Designing a minibinder for a Herbiconiux winged helix-turn-helix protein

How does a binder cover exposed nonpolar side chains when charges of both signs lie close by? That is the problem posed by this helical site on the target, a winged helix-turn-helix DNA-binding protein from Herbiconiux. Every structure here, and every gain, loss or tie, is computed rather than measured.

Target sequence: MTPELLALPAVQRALLSRSQRELADLHLRRDILRLDDEGLSQRTIAELVGLSQPEVSRRLKRRRLASFEESPREIILHRAVGDCTSEQMMQRLLAMRMTSSPPSADAAHDGAVSSSGNAAQLGQAFLDGLLTEKEYDQLRGQVKTVATGHS

Starting binder, 91 residues: NDDEEEAAEIQRRGEELFSAIAFIARVLIAIVKPTSRKAQVLKELAEYILNETLALDPNNINEDDKYYLERLYEMAQELAGKVIAYLKAQQ

A model of the two together, with the target as the first chain:
Amino acid sequence: MTPELLALPAVQRALLSRSQRELADLHLRRDILRLDDEGLSQRTIAELVGLSQPEVSRRLKRRRLASFEESPREIILHRAVGDCTSEQMMQRLLAMRMTSSPPSADAAHDGAVSSSGNAAQLGQAFLDGLLTEKEYDQLRGQVKTVATGHS
Amino acid sequence: NDDEEEAAEIQRRGEELFSAIAFIARVLIAIVKPTSRKAQVLKELAEYILNETLALDPNNINEDDKYYLERLYEMAQELAGKVIAYLKAQQ
Repeated sequence: MTPELLALPAVQRALLSRSQRELADLHLRRDILRLDDEGLSQRTIAELVGLSQPEVSRRLKRRRLASFEESPREIILHRAVGDCTSEQMMQRLLAMRMTSSPPSADAAHDGAVSSSGNAAQLGQAFLDGLLTEKEYDQLRGQVKTVATGHS
Repeated sequence: NDDEEEAAEIQRRGEELFSAIAFIARVLIAIVKPTSRKAQVLKELAEYILNETLALDPNNINEDDKYYLERLYEMAQELAGKVIAYLKAQQ
């Protein structure tokens, strides 16, 4: 993505729309899991949320990968859609110290709670234009320090 | 019986995913030179995907491992697209 493209208002609106959709999709995934917990059939869930039954089935099969805890990606998306300021986003990301003591080892596969998974989410956000280079570099320093535990 | 057949299919599919992900990630690591911040991040993500894949035992893949491999495969495919776009921009 070139700086010239990022300056175009139409490109900025498209990136906003993409971020709004992704954030809604993340929350919808959590809602689908909750509806399944309530005992609704996959067909009923699909009708309610406006998705195909195969898409609902896929999300339910990947239940283990879903996180109900706020992830770095979700915090960054909130800033992208205007739900918080850059300062609020950075404060939350820099203060992010997740207790990684889940009841099972399977929770460790959710990149939202591991330092290596957090670094990957930050890198993906940077490549998507959701973080500036300065923001990414500041956050990368925090993650690398925690992950290495030494100098 | 049905449980043994399901476990064998999970193992077969998991081995398929494991091999594909590792191949893609190794190719991406090899072709990306870390000459810019974007290139560094692209390479680091490919390394992350490879390391996460190699942390699993390809000879003992349970259903949770298979779903994780499916996630890693989606990430590898997306990253490959980003690498291709980046390399085209360097021409």

Binder helix 2 lies against target residues that include A120, F126, L127 and Y136, while helix 3 forms salt bridges with target R64 and D128. Each trial alters the baseline, the best design so far. Substituted positions are the binder's, and the residues they contact are the target's.

1. Q: Does combining D to Y at position 65, Y to F at 68, M to L at 75 and K to E at 82 affect binding? K82 rests against L127 and pairs with D128; the others only graze the target. A: It seems to: predicted binding weakens. E82 sits near the like-charged D128, the other three make no stable contact, and binder Y48 loses S116 and G117. No one substitution can be blamed.

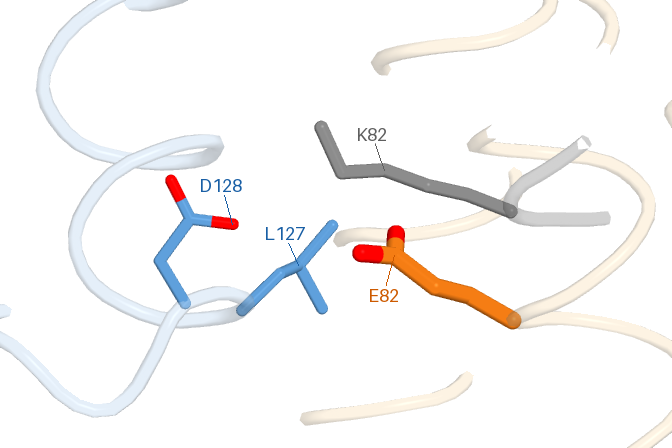
K to E at position 82 beside target L127 and D128, with the old side chain gray, the new one orange and target residues blue. Each close-up shows one of several predicted models, with close polar atoms joined by dashes; the text goes by what most predictions agree on, which may be fewer bonds.

2. Q: Binder L45 nestles against A120, Q124 and L127. True or false: with L to Y at position 45, binding falls below the baseline. A: True, it is predicted to bind less well. Y45 loses L127 and the binder shifts, suggesting that the larger ring fits this spot poorly.

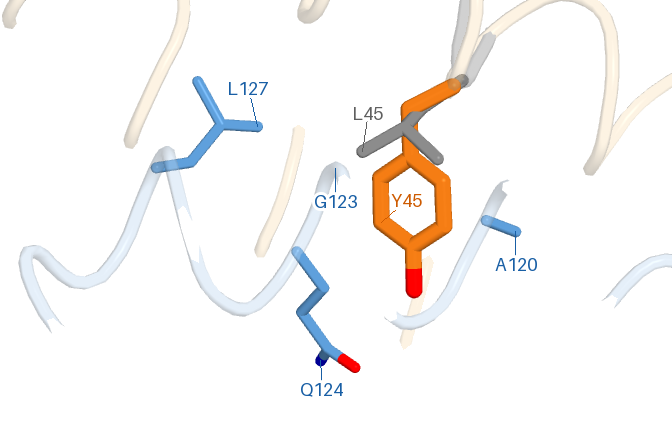
L to Y at position 45, with target A120, G123, Q124 and L127.

3. Q: Binder D65 brushes H109. Is binding preserved, improved or reduced following D to E at position 65? A: Preserved, in the model. E65 finds no lasting partner, so the extra length probably matters little. The starting design remains the baseline.

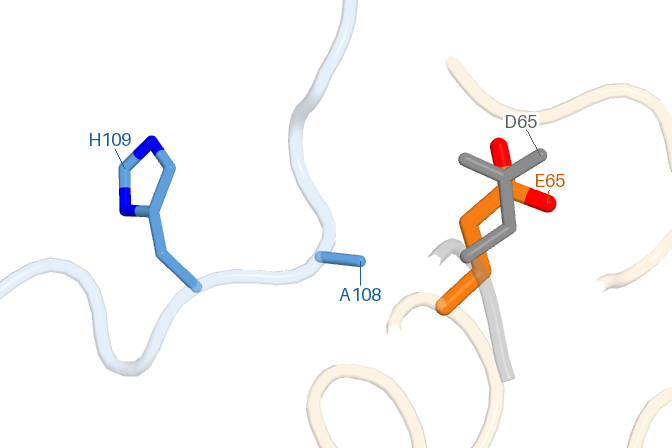
D to E at position 65, with target A108 and H109.

4. Q: Binder E52 and D65 skim S116 and H109, respectively. Tell me whether E to R at position 52 with D to E at 65 affects binding. A: It doesn't appear to in the prediction, and neither is kept. R52 only grazes A107, which may explain why reversing its charge is tolerated.

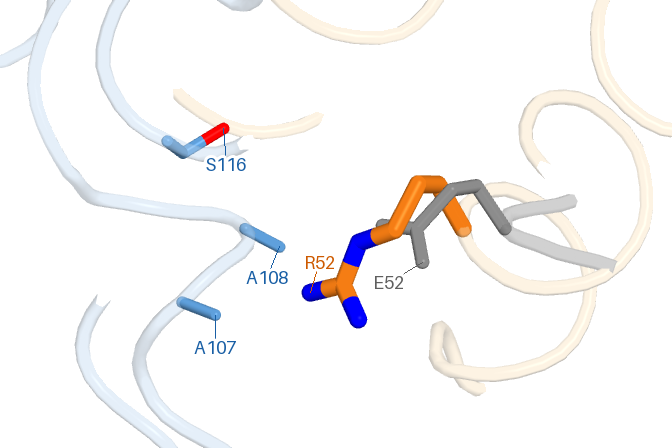
E to R at position 52, with target A107, A108 and S116.

5. Q: Binder K38 lightly touches M1, F126 and L127, while V41 sits against G123, F126, L127 and Y136. True or false: K to R at position 38 with V to T at 41 weakens binding. A: False; predicted binding improves, and this becomes the baseline. R38 lies against L127 and hydrogen-bonds to its backbone. T41, similar in shape to valine, keeps the old contacts and adds a hydrogen bond to Y136. Either bond, or both, could explain the gain.

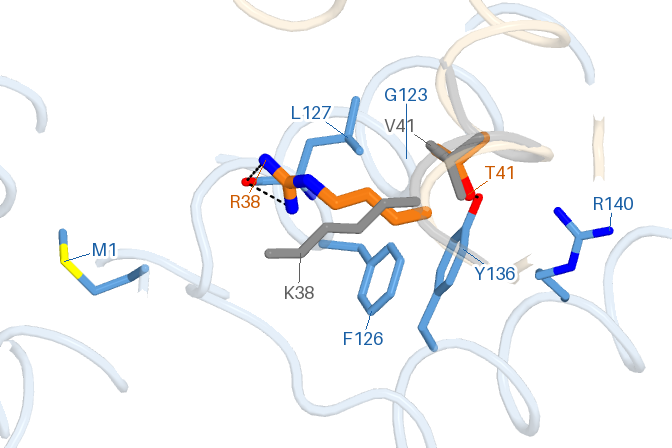
K to R at position 38 and V to T at 41, with target G123, F126, L127 and Y136.

6. Q: Binder Y48 covers S116, G117 and A120; Y68 now meets L65, E70 pairs with R62, and E74 grazes R62. Is binding preserved, improved or reduced following Y to M at position 48, Y to F at 68, E to L at 70 and E to Q at 74? A: Greatly reduced, by prediction. The binder shifts, M48 lacks the G117 contact, F68 meets V113, and L70 and Q74 hold nothing. Losing the ring at 48 and the salt bridge at 70 may both contribute.

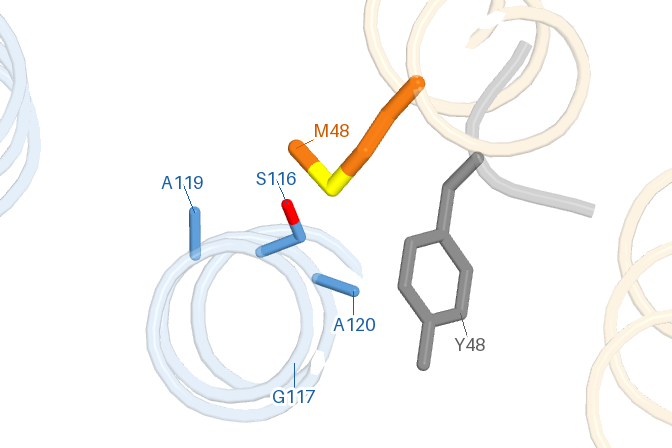
Y to M at position 48, with target S116, G117, A119 and A120.

7. Q: Binder Y67 leans on K61 and R62, and Y68 on L65. Tell me whether Y to F at position 67 with Y to R at 68 affects binding. A: It doesn't appear to in the model, so the baseline stands. F67 contacts R62 and L65 while R68 disengages, perhaps an even trade.

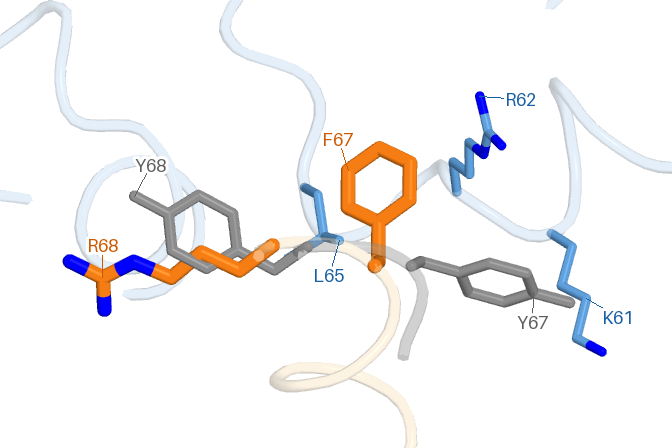
Y to F at position 67 and Y to R at 68, with target K61, R62 and L65.

8. Q: Binder E63 and D65 lack stable contacts, while Y67 and Y68 together cover K61, R62 and L65. True or false: combining E to L at position 63, D to E at 65, Y to F at 67 and Y to R at 68 weakens binding. A: False; it is predicted to bind better, and all four enter the baseline. F67 spans K61, R62 and L65, and R68 brushes L65. Binder L63 and E65 distinguish this from trial 7, yet neither engages the target, so their contacts do not explain the gain.

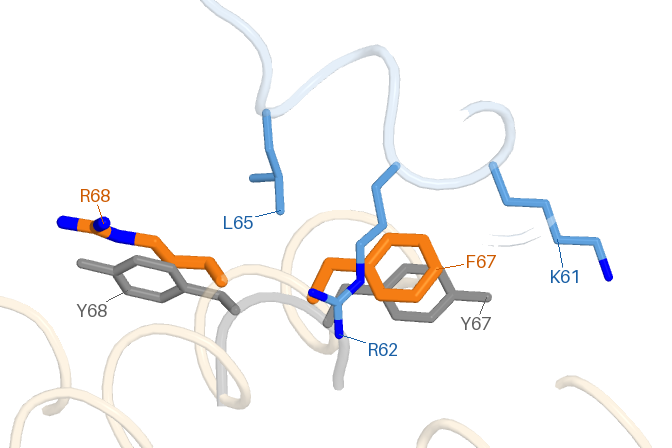
Y to F at position 67 and Y to R at 68, beside target K61, R62 and L65.

9. Q: Binder R71 has no regular partner on the target. Is binding preserved, improved or reduced following R to D at position 71? A: Improved, as computed, and D71 joins the baseline. It forms a salt bridge with R62, so the gain probably comes from offering an acid to this basic patch.

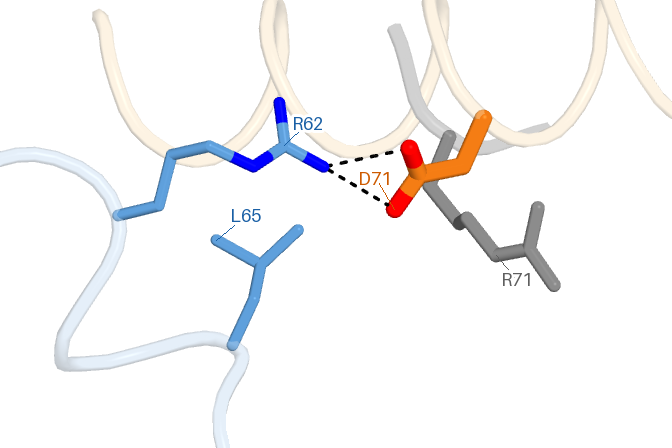
R to D at position 71, with target R62 and L65.

10. Q: Binder R38 hydrogen-bonds to the L127 backbone, and K82 touches L127 and pairs with D128. Tell me whether R to L at position 38 with K to M at 82 affects binding. A: It seems to: predicted binding weakens sharply. The binder cannot be placed reliably, so its new contacts are unknown. Neither nonpolar side chain can make the old polar bonds, a plausible cause.

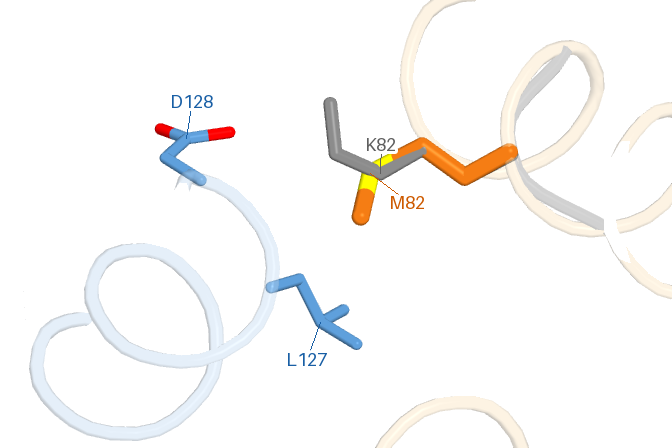
K to M at position 82, overlaid on the baseline pose, with target L127 and D128.

11. Q: Binder E52 skims S116, F67 spans K61, R62 and L65, R68 brushes L65, and K82 holds L127 and D128. True or false: combining E to L at position 52, F to M at 67, R to E at 68 and K to I at 82 weakens binding. A: True, it is predicted to bind far less well. The binder moves, L52, M67 and I82 make no lasting contact, and E68 only grazes R62. Binder L42 and L45 also leave L127, so the damage is probably spread across both helices.

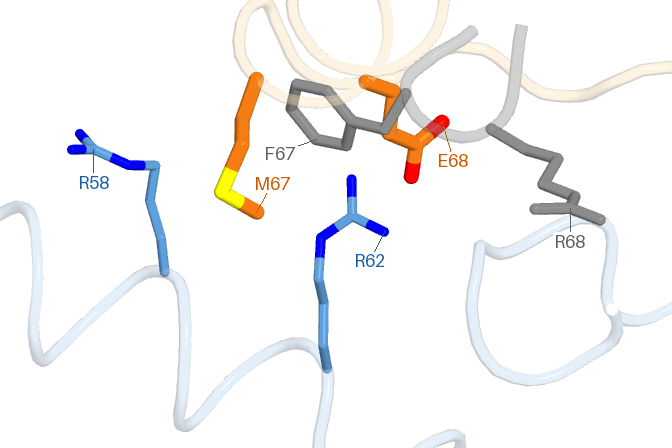
F to M at position 67 and R to E at 68, with target R58 and R62 and the old binder overlaid on the new pose.

12. Q: Binder Q40 just reaches R140. Is binding preserved, improved or reduced following Q to E at position 40? A: Preserved, by prediction, and the baseline is unchanged. E40 gains a salt bridge with R140, but binder L45 loses L127. These may cancel, or the bridge may add little because binder E44 already pairs with R140.

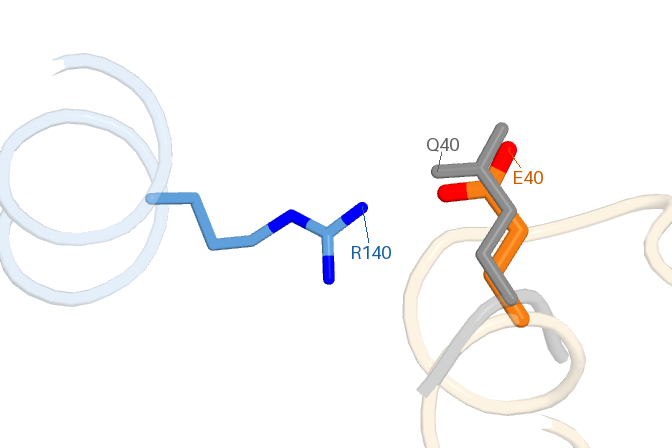
Q to E at position 40, with target R140.

13. Q: Binder Y48 covers S116, G117 and A120, and R68 brushes L65. Tell me whether Y to D at position 48 with R to I at 68 affects binding. A: It seems to: modelled binding weakens greatly. In a shifted pose, D48 meets A119 and A120 and pairs with R140, while I68 rests on L65. The new contacts apparently cannot replace the ring's broad cover of small residues, though neither substitution is tested alone.

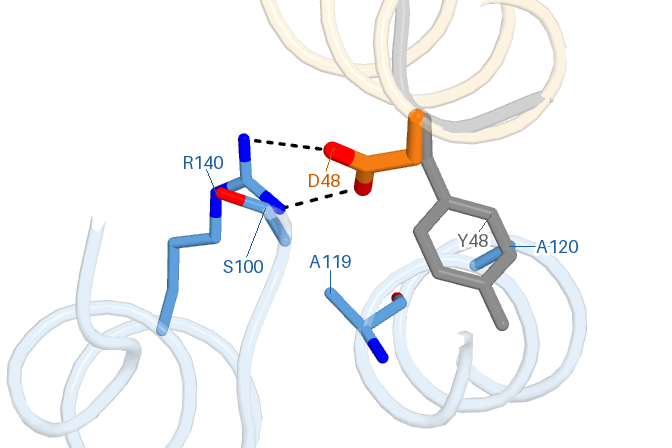
Y to D at position 48, with target A119, A120 and R140 and the old binder overlaid on the new pose.

14. Q: Binder E44 pairs with R140, E70 and D71 pair with R62, and R68 brushes L65. True or false: combining E to F at position 44, R to N at 68, E to L at 70 and D to T at 71 weakens binding. A: True, predicted binding is much weaker. F44 lies against A119, and the other three only graze the target. Removing the acids that pair with target arginines is the likely cause.

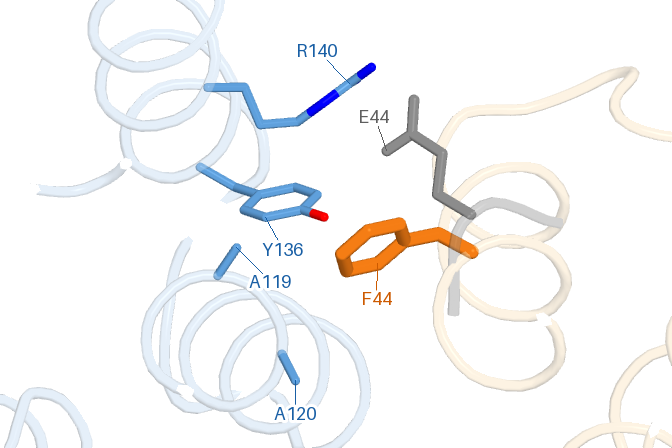
E to F at position 44, with target A119, A120, Y136 and R140.

15. Q: Binder F67 lies across K61, R62 and L65. Is binding preserved, improved or reduced following F to Y at position 67? A: Sharply reduced, in the model. Y67 merely skims L65, and binder E70 loses its bridge to R62. The added hydroxyl may keep the ring from settling. Earlier baselines accommodate tyrosine here, so the penalty probably depends on the neighboring substitutions.

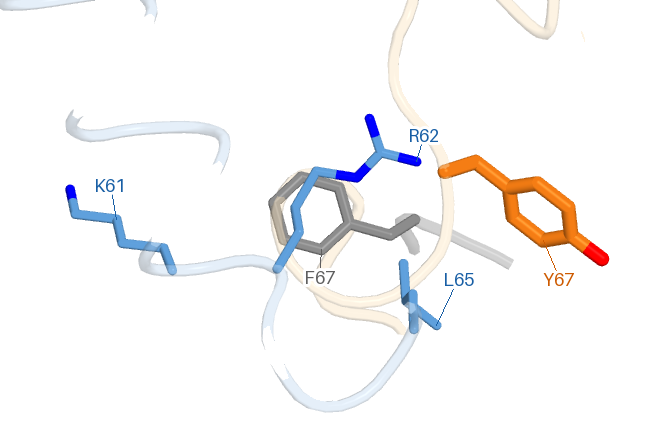
F to Y at position 67, with target K61, R62 and L65.

16. Q: Binder K82 touches L127 and pairs with D128. Tell me whether K to E at position 82 affects binding. A: It doesn't appear to in the prediction, and K82 stays. E82 sits near the like-charged D128 but hydrogen-bonds to Q124, which may compensate. This cautions against blaming trial 1 on this substitution alone.

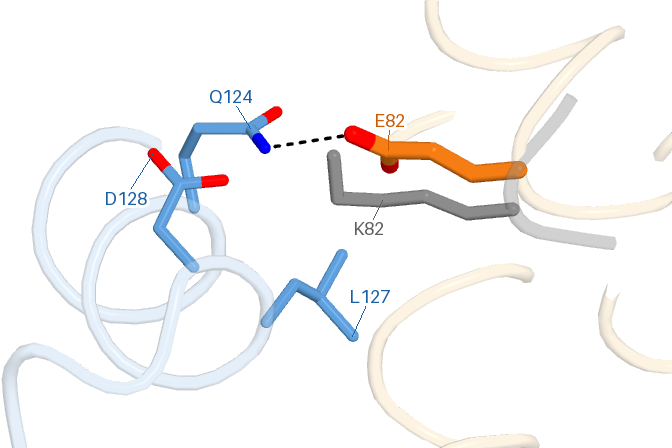
K to E at position 82, with target Q124, L127 and D128.

The best design comes from trial 9 and is predicted to bind far better than the start. It carries K to R at position 38, V to T at 41, E to L at 63, D to E at 65, Y to F at 67, Y to R at 68 and R to D at 71.

Final sequence: NDDEEEAAEIQRRGEELFSAIAFIARVLIAIVKPTSRRAQTLKELAEYILNETLALDPNNINLDEKFRLEDLYEMAQELAGKVIAYLKAQQ

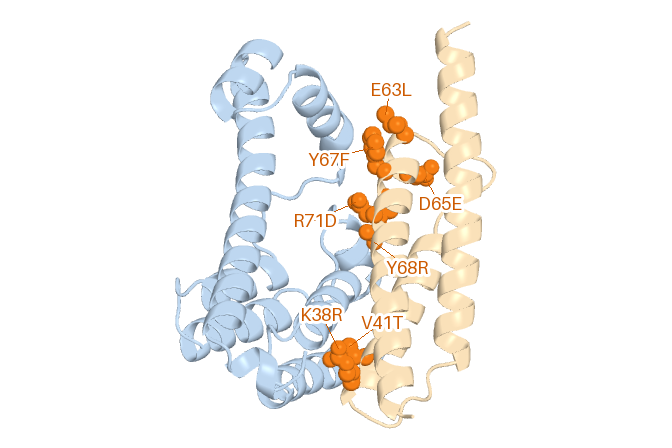
The final complex, with the target pale blue, the binder pale orange and side chains that differ from the start as orange spheres.

On binder helix 2, the predictions favor close packing edged with polar bonds: leucines at 42 and 45 against target L127, and tyrosine at 48 over S116, G117 and A120. Binder R38 and T41, beneficial as a pair, hydrogen-bond to the L127 backbone and Y136, while binder R37 and E44 match the charges of D137 and R140.

On helix 3, they favor phenylalanine at 67 across target K61, R62 and L65, with acids at 64, 70 and 71 facing R64 and R62. Positions 40, 52, 65 and 82 tolerate the charged replacements tried. The predictions argue against tyrosine at 45 or, in the final setting, at 67. Less specifically, they disfavor combinations that remove the ring at 48, make both 38 and 82 nonpolar, or strip away the acids facing the target's arginines.